Designing a minibinder against a Streptosporangiales CBS domain-containing protein

The binder covers a surface of this CBS domain-containing protein made up of an exposed strand edge, the largely hydrophobic sheet beside it, nearby loops and a helix rich in charged residues.

Target sequence: MRIANVYRPLVFGCSVSATLPEVARRMTEKNIGALAVLEADRVAGVITERDLVTALATSDDPAGLSAGMCASSDIKTATLDEDTREVARRMLDHGIRHIPVDQDGRLIGMVSMRDLLALETLAP

Starting binder, 77 residues: MLSEFERALAYLKENNKKGYVLLKDDGYFMLIPADPKDIEAILNIEKLNEFSDGPYVLVGIFETEEEAEEKLKEFMQ

In silico complex, binder last:
């Protein structure tokens, strides 16, 4: 199956100035492991659960850091024409529970591992 | 439109509250919580870039995420 058939055209995000506790709270509330980071009207990057763990491991005051300070510029994304099983394997290899969908440099939606696994369970 | 968003921003500033911002790029959406200063930054960029090729256009500012999600349903119909 293709990512185009299963992705959600809604990206959850946070502002570049959001604090790491605020980021963690939103991830928990939405049950999501990645948020787009917005600076004004542009996507500046993506912040992940791994970025939060890294901040805890390397900063004396992680609660004082912002999403903009900690966001990854090397964004792991999926494309619309990719196979869902290949994307799921890649997400597993990188420990990703949610992956943004990119089209021509634009984040156009999200896919969750849970959604991909549900499709595998229901497929004949 | 802009004056509606400026009134929403003023309300959030006055009450020291975060808002929920809904942005649109073609048929795609982004939903974020934002402090008044971040919302103001979005509005300022849109005022300066009337012919902007920027990917996201502000389409709503809400007090609660539930309100933003209800508006999103209208766009996705």

The binder's second strand pairs with the target backbone at Pro9, Val11 and Gly13, while its second and third helices add flanking contacts. All structures and binding effects described here are computed, not measured. Each candidate is built from, and compared with, the incumbent: the best design so far.

1. The candidate p.Asp25Asn + p.Phe29Leu lowers predicted affinity. In the incumbent, binder Asp25, on the first strand, forms a salt bridge with target Arg106, and Phe29, on the second, pairs with the backbone of target Pro9 and Val11. The candidate cannot be placed reliably on the target, so the cost of losing the charge cannot be separated from that of losing the ring. The starting design stays.

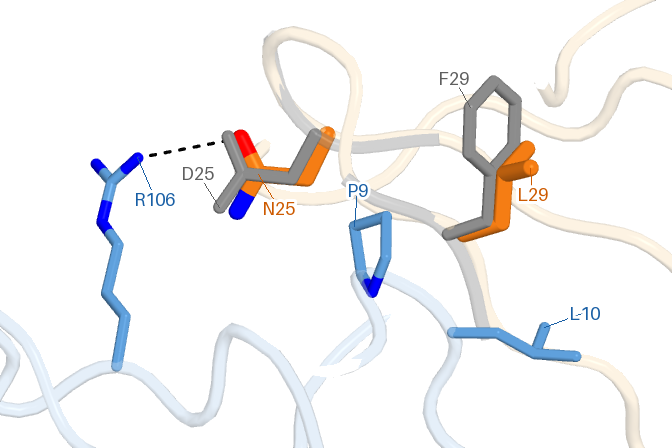
Binder substitutions p.Asp25Asn + p.Phe29Leu, with old side chains gray and new ones orange, beside target Pro9, Leu10 and Arg106 in blue. In every panel, a dashed line is a polar contact in that particular model; some don't hold up in repeat predictions, and the text doesn't count them.

2. With p.Leu31Tyr, the design is far less likely to bind, by the model. Binder Leu31 lies midway along the paired strand, hydrogen-bonding to target Val11, Gly13 and Arg26 and resting against Phe12. No dependable complex emerges with tyrosine, whose larger ring may not fit there. Leucine is retained.

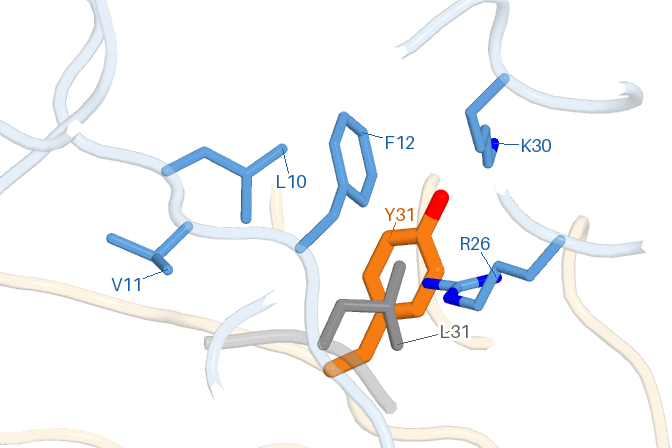
The p.Leu31Tyr candidate overlaid on the incumbent's pose, near target Val11, Phe12 and Arg26.

3. The substitution p.Ile45Pro is predicted to be harmless, though no improvement. Either residue touches target Asp41 from the binder's second helix. New contacts appear elsewhere, with target Leu38, Ala40 and the Asp41 backbone, perhaps offsetting proline's usual cost in a helix. The incumbent stands.

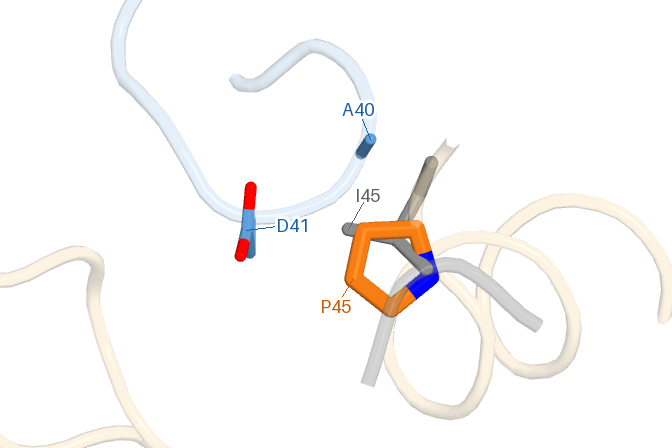
Binder p.Ile45Pro beside target Ala40 and Asp41.

4. Predicted affinity holds about level with p.Pro55Asn + p.Met76Val. Binder Pro55, in a loop, grazes target Asp41, and Met76, in the third helix, leans on target Pro9. Neither replacement keeps a lasting contact, which suggests that both interactions are minor. The pair is not adopted.

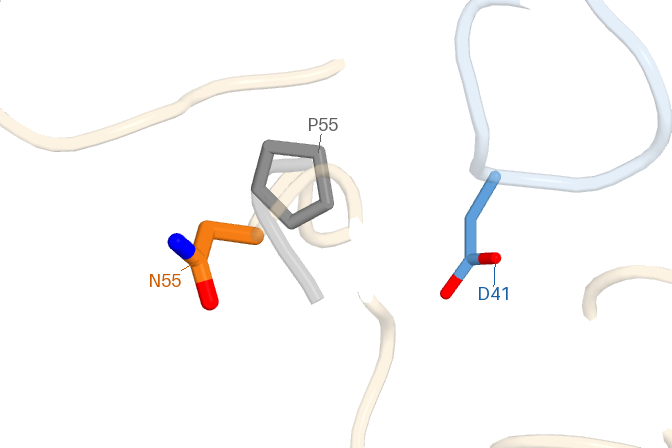
Binder p.Pro55Asn near target Asp41.

5. Introducing p.Pro33Glu increases predicted affinity greatly. On the binder's second strand, Pro33 lies against target Arg26 but has no amide hydrogen to donate. Glutamate keeps that contact, adds a backbone hydrogen bond with target Gly13 and forms a salt bridge with Arg25. Together these apparently outweigh its closeness to the like-charged target Glu29 and a lost hydrogen bond from binder Tyr56 to target Leu107. This candidate becomes the incumbent.

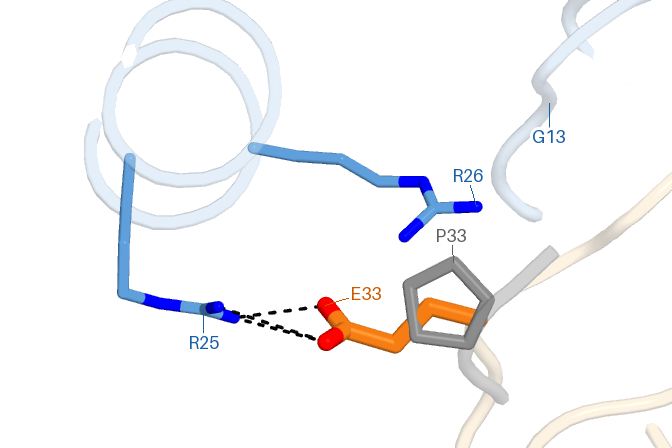
Binder p.Pro33Glu with target Gly13, Arg25 and Arg26.

6. The combination p.Lys18Arg + p.Tyr28Arg + p.Ile45Ser + p.Tyr56Trp is expected to hurt badly, and is discarded. Binder Arg18 preserves a salt bridge with target Glu22, Ser45 still meets target Asp41, and Trp56 engages target Asp41 and Val43. However, binder Arg28 gives up tyrosine's packing against target Tyr7 and Pro9 and approaches the positive Arg106. Binder Glu33 also loses its bond to target Gly13, and Ile32 its contact with target Leu38. No single substitution can be blamed.

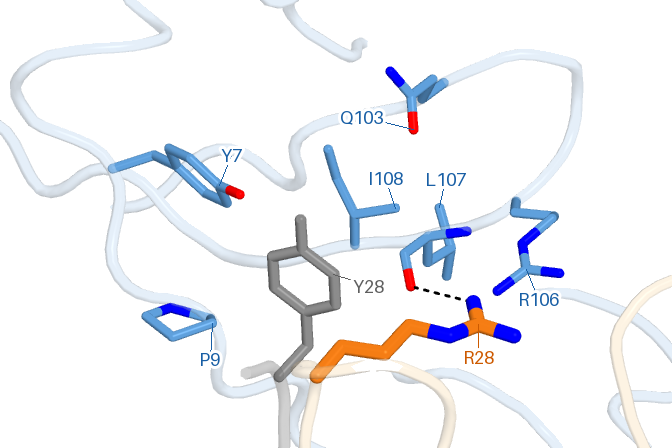
Binder p.Tyr28Arg among target Tyr7, Pro9, Arg106, Leu107 and Ile108.

7. On its own, p.Phe29Met is predicted to be harmful. The binder's backbone bonds to target Pro9 and Val11 persist, so the contacts do not explain the decline. The ring may help brace the strand, and phenylalanine stays.

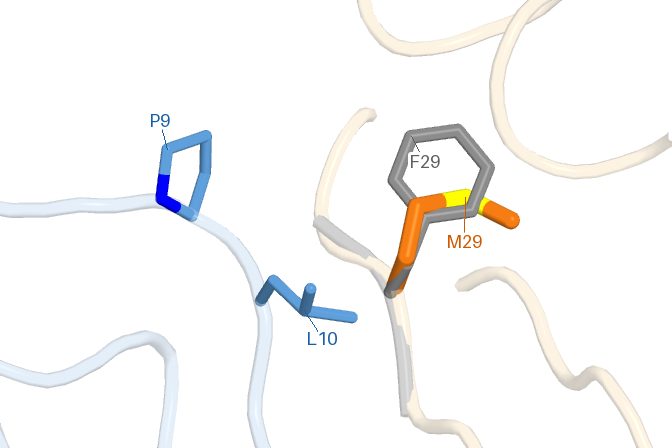
Binder p.Phe29Met next to target Pro9 and Leu10.

8. The pair p.Asp25His + p.Pro55Gly leaves predicted affinity essentially unchanged. Binder His25 rests against target Arg106 in place of the salt bridge, and Gly55 loses only a glancing contact with that arginine. The salt bridge thus seems replaceable, but the incumbent remains.

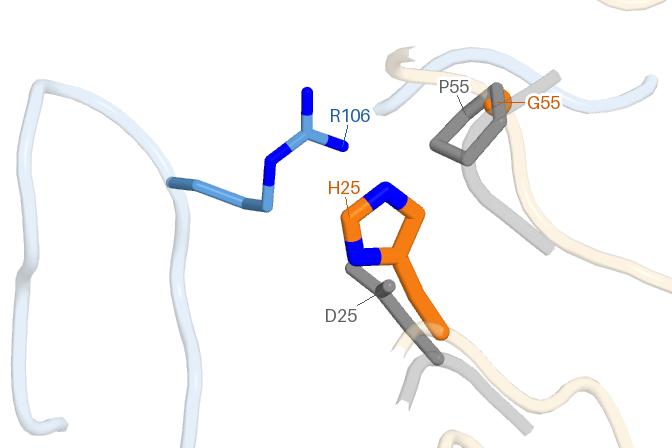
Binder p.Asp25His + p.Pro55Gly around target Arg106.

9. The substitution p.Ile32Val is expected neither to help nor to hurt. Valine is one carbon smaller but likewise branched and suited to a strand, and it covers the same target residues: Gly13, Cys14 and Leu38. The incumbent is unchanged.

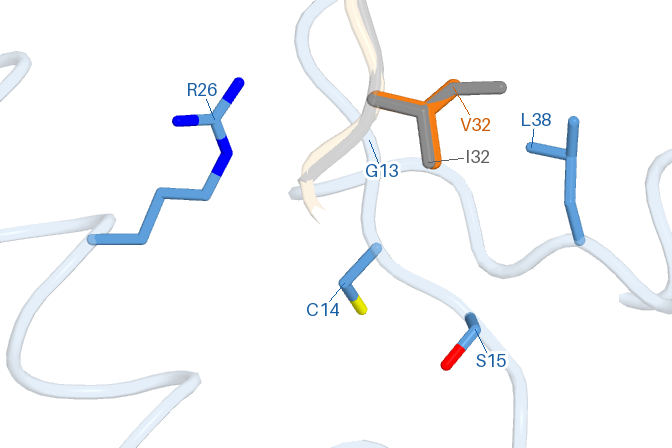
Binder p.Ile32Val facing target Gly13, Cys14 and Leu38.

10. Predicted affinity decreases with p.Tyr28Arg + p.Lys37Glu, so neither is kept. Binder residue 37, in the second helix, makes no sustained target contact in either form. Binder Arg28 hydrogen-bonds to target Gln103 and still touches Ile108, but again abandons Tyr7 and Pro9. Contacts gained elsewhere, with target Ala40, Arg106 and Leu107, appear not to compensate.

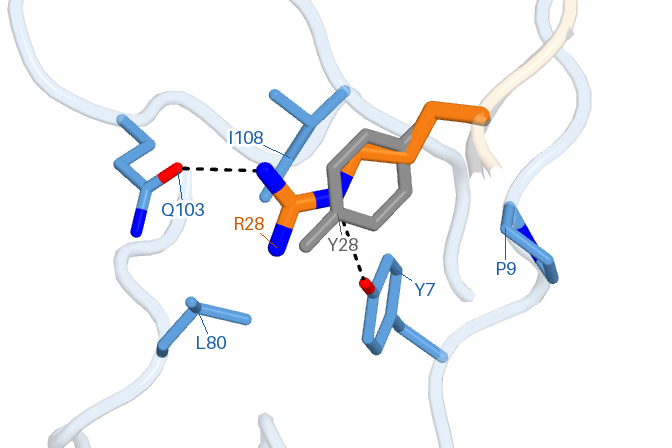
Binder p.Tyr28Arg with target Tyr7, Pro9, Gln103 and Ile108.

11. The candidate p.Phe29Val + p.Asp38Ile + p.Ile42Val + p.Glu69Asp is much less likely to bind, by the model, and is set aside. Besides altering the paired strand, it replaces binder Asp38, which hydrogen-bonds to target Ser15 and Ser17, and shortens the side chains that reach target Ala40 and Lys30. Without a trustworthy model of the new complex, the cause remains open.

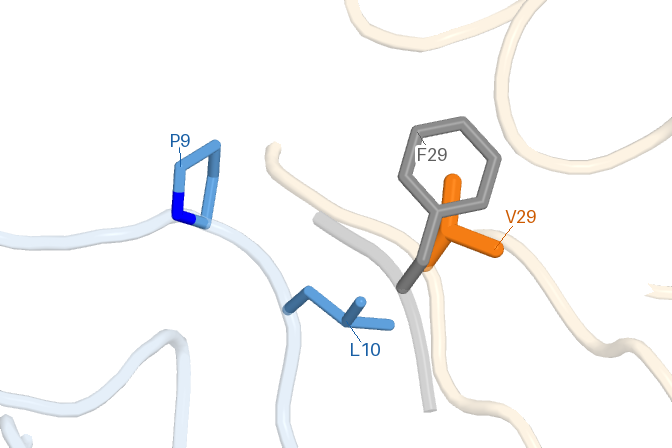
Binder p.Phe29Val, superimposed on the incumbent's pose, near target Pro9 and Leu10.

12. Tested alone, p.Tyr28Arg is predicted to be harmful and is rejected. Arginine reaches target Gln103 and Ile108 but sits near the like-charged Arg106, while binder Ile45 slips away from target Asp41. All three Arg28 candidates lose the packing against target Tyr7 and Pro9, suggesting that this patch prefers a ring.

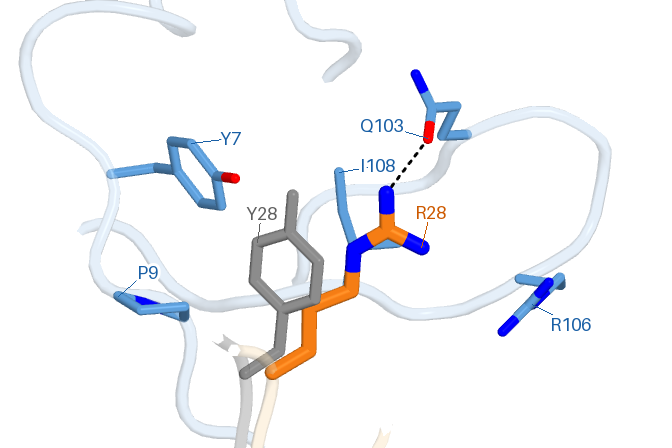
Binder p.Tyr28Arg amid target Tyr7, Pro9, Gln103, Arg106 and Ile108.

13. With p.Tyr28His + p.Ser52Lys, predicted affinity increases. Binder His28 holds a ring against target Tyr7, Pro9 and Ile108 and adds a hydrogen bond to Tyr7. In the binder's loop, Lys52 brushes target Asp41, whereas serine had no regular partner, and Pro55 settles against target Arg106. Histidine is a plausible source of the gain, although it is not tested alone. Both substitutions are carried forward.

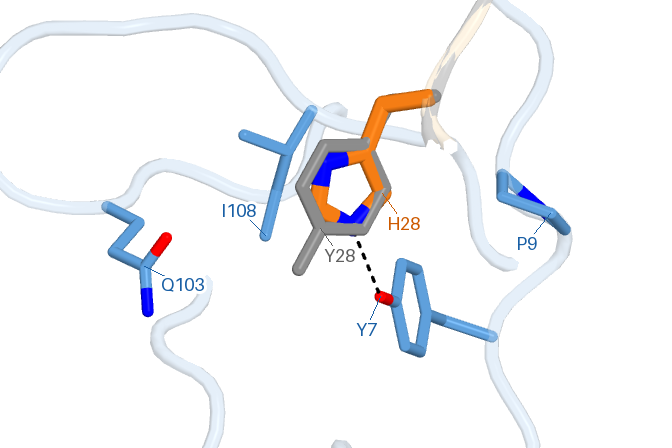
Binder p.Tyr28His beside target Tyr7, Pro9 and Ile108.

14. The set p.Lys18Val + p.Leu31Met + p.Glu33Asn + p.Asp53Met decreases predicted affinity sharply and is dropped. Strand pairing survives, and binder Met53 gains contacts with target Leu38 and Asp41. Yet the salt bridges from binder positions 18 and 33 to target Glu22 and Arg25 vanish, Met31 lacks leucine's backbone bond to target Arg26, and binder Met30 leaves target Ala36 and Val43. Several of these losses may contribute.

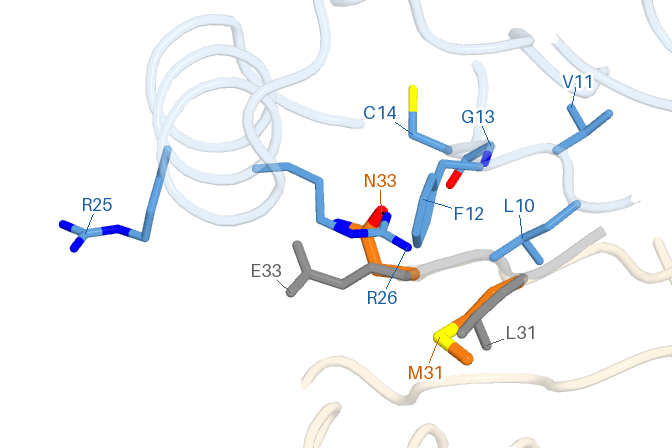
Binder p.Leu31Met + p.Glu33Asn along target Val11, Phe12 and Gly13, with Arg25 and Arg26.

15. The combination p.Lys18Leu + p.Ile32Val + p.Glu65Asp + p.Glu70Lys is expected to help, and becomes the incumbent. In a binder loop, Leu18 still lies against target Glu22, without the salt bridge. Binder Val32 keeps isoleucine's contacts, Asp65 keeps the third helix's salt bridges to target Arg26 and Lys30, and residue 70 has no stable target partner before or after. Target Arg26 gains packing from binder Tyr20 but loses its bond to the binder's Leu31 backbone. Since p.Ile32Val was neutral alone, the gain probably involves the other substitutions, but the contacts do not settle which.

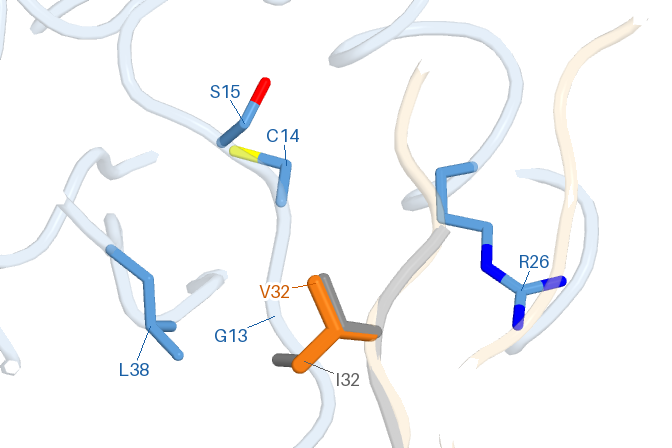
Binder p.Ile32Val with target Gly13, Cys14, Arg26 and Leu38.

16. The substitution p.Arg7Lys is predicted to be harmless but brings no gain. This position in the binder's first helix stays positive and does not engage the target with either residue. Arginine is kept.

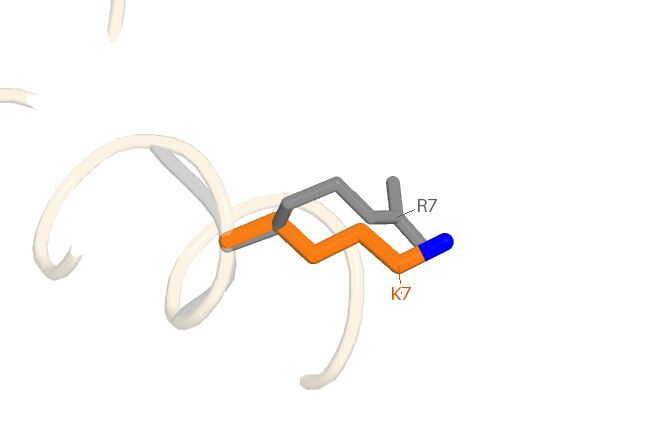
Binder p.Arg7Lys, with no target residue near enough to draw.

The best design is candidate 15, which differs from the start by p.Lys18Leu + p.Tyr28His + p.Ile32Val + p.Pro33Glu + p.Ser52Lys + p.Glu65Asp + p.Glu70Lys. Its predicted affinity is far higher than the starting binder's, and its interface is modelled with confidence.

Final sequence: MLSEFERALAYLKENNKLGYVLLKDDGHFMLVEADPKDIEAILNIEKLNEFKDGPYVLVGIFETDEEAEKKLKEFMQ

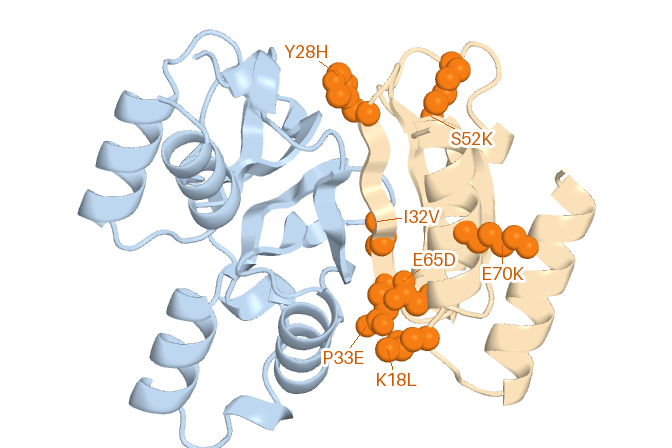
The final complex, with the target pale blue, the binder pale orange and side chains that differ from the start as orange spheres.

Against this target, the predictions favor a binder strand, residues 28 to 33, that pairs with the target backbone from Pro9 to Gly13. Along it they favor a ring at 28, histidine in the best design, phenylalanine at 29 and leucine at 31. Binder Met30 and either isoleucine or valine at 32 cover the hydrophobic surface around target Leu38. Glutamate at 33 offers both a backbone hydrogen bond and a charge to match target Arg25. On the flanks, the best design keeps acidic side chains at 38, for target Ser15 and Ser17, and at 65 and 69, for the basic patch of target Arg26 and Lys30, although none is tested alone. Within the binder's strand, the predictions disfavor arginine at 28, loss of the ring at 29, tyrosine at 31 and proline at 33.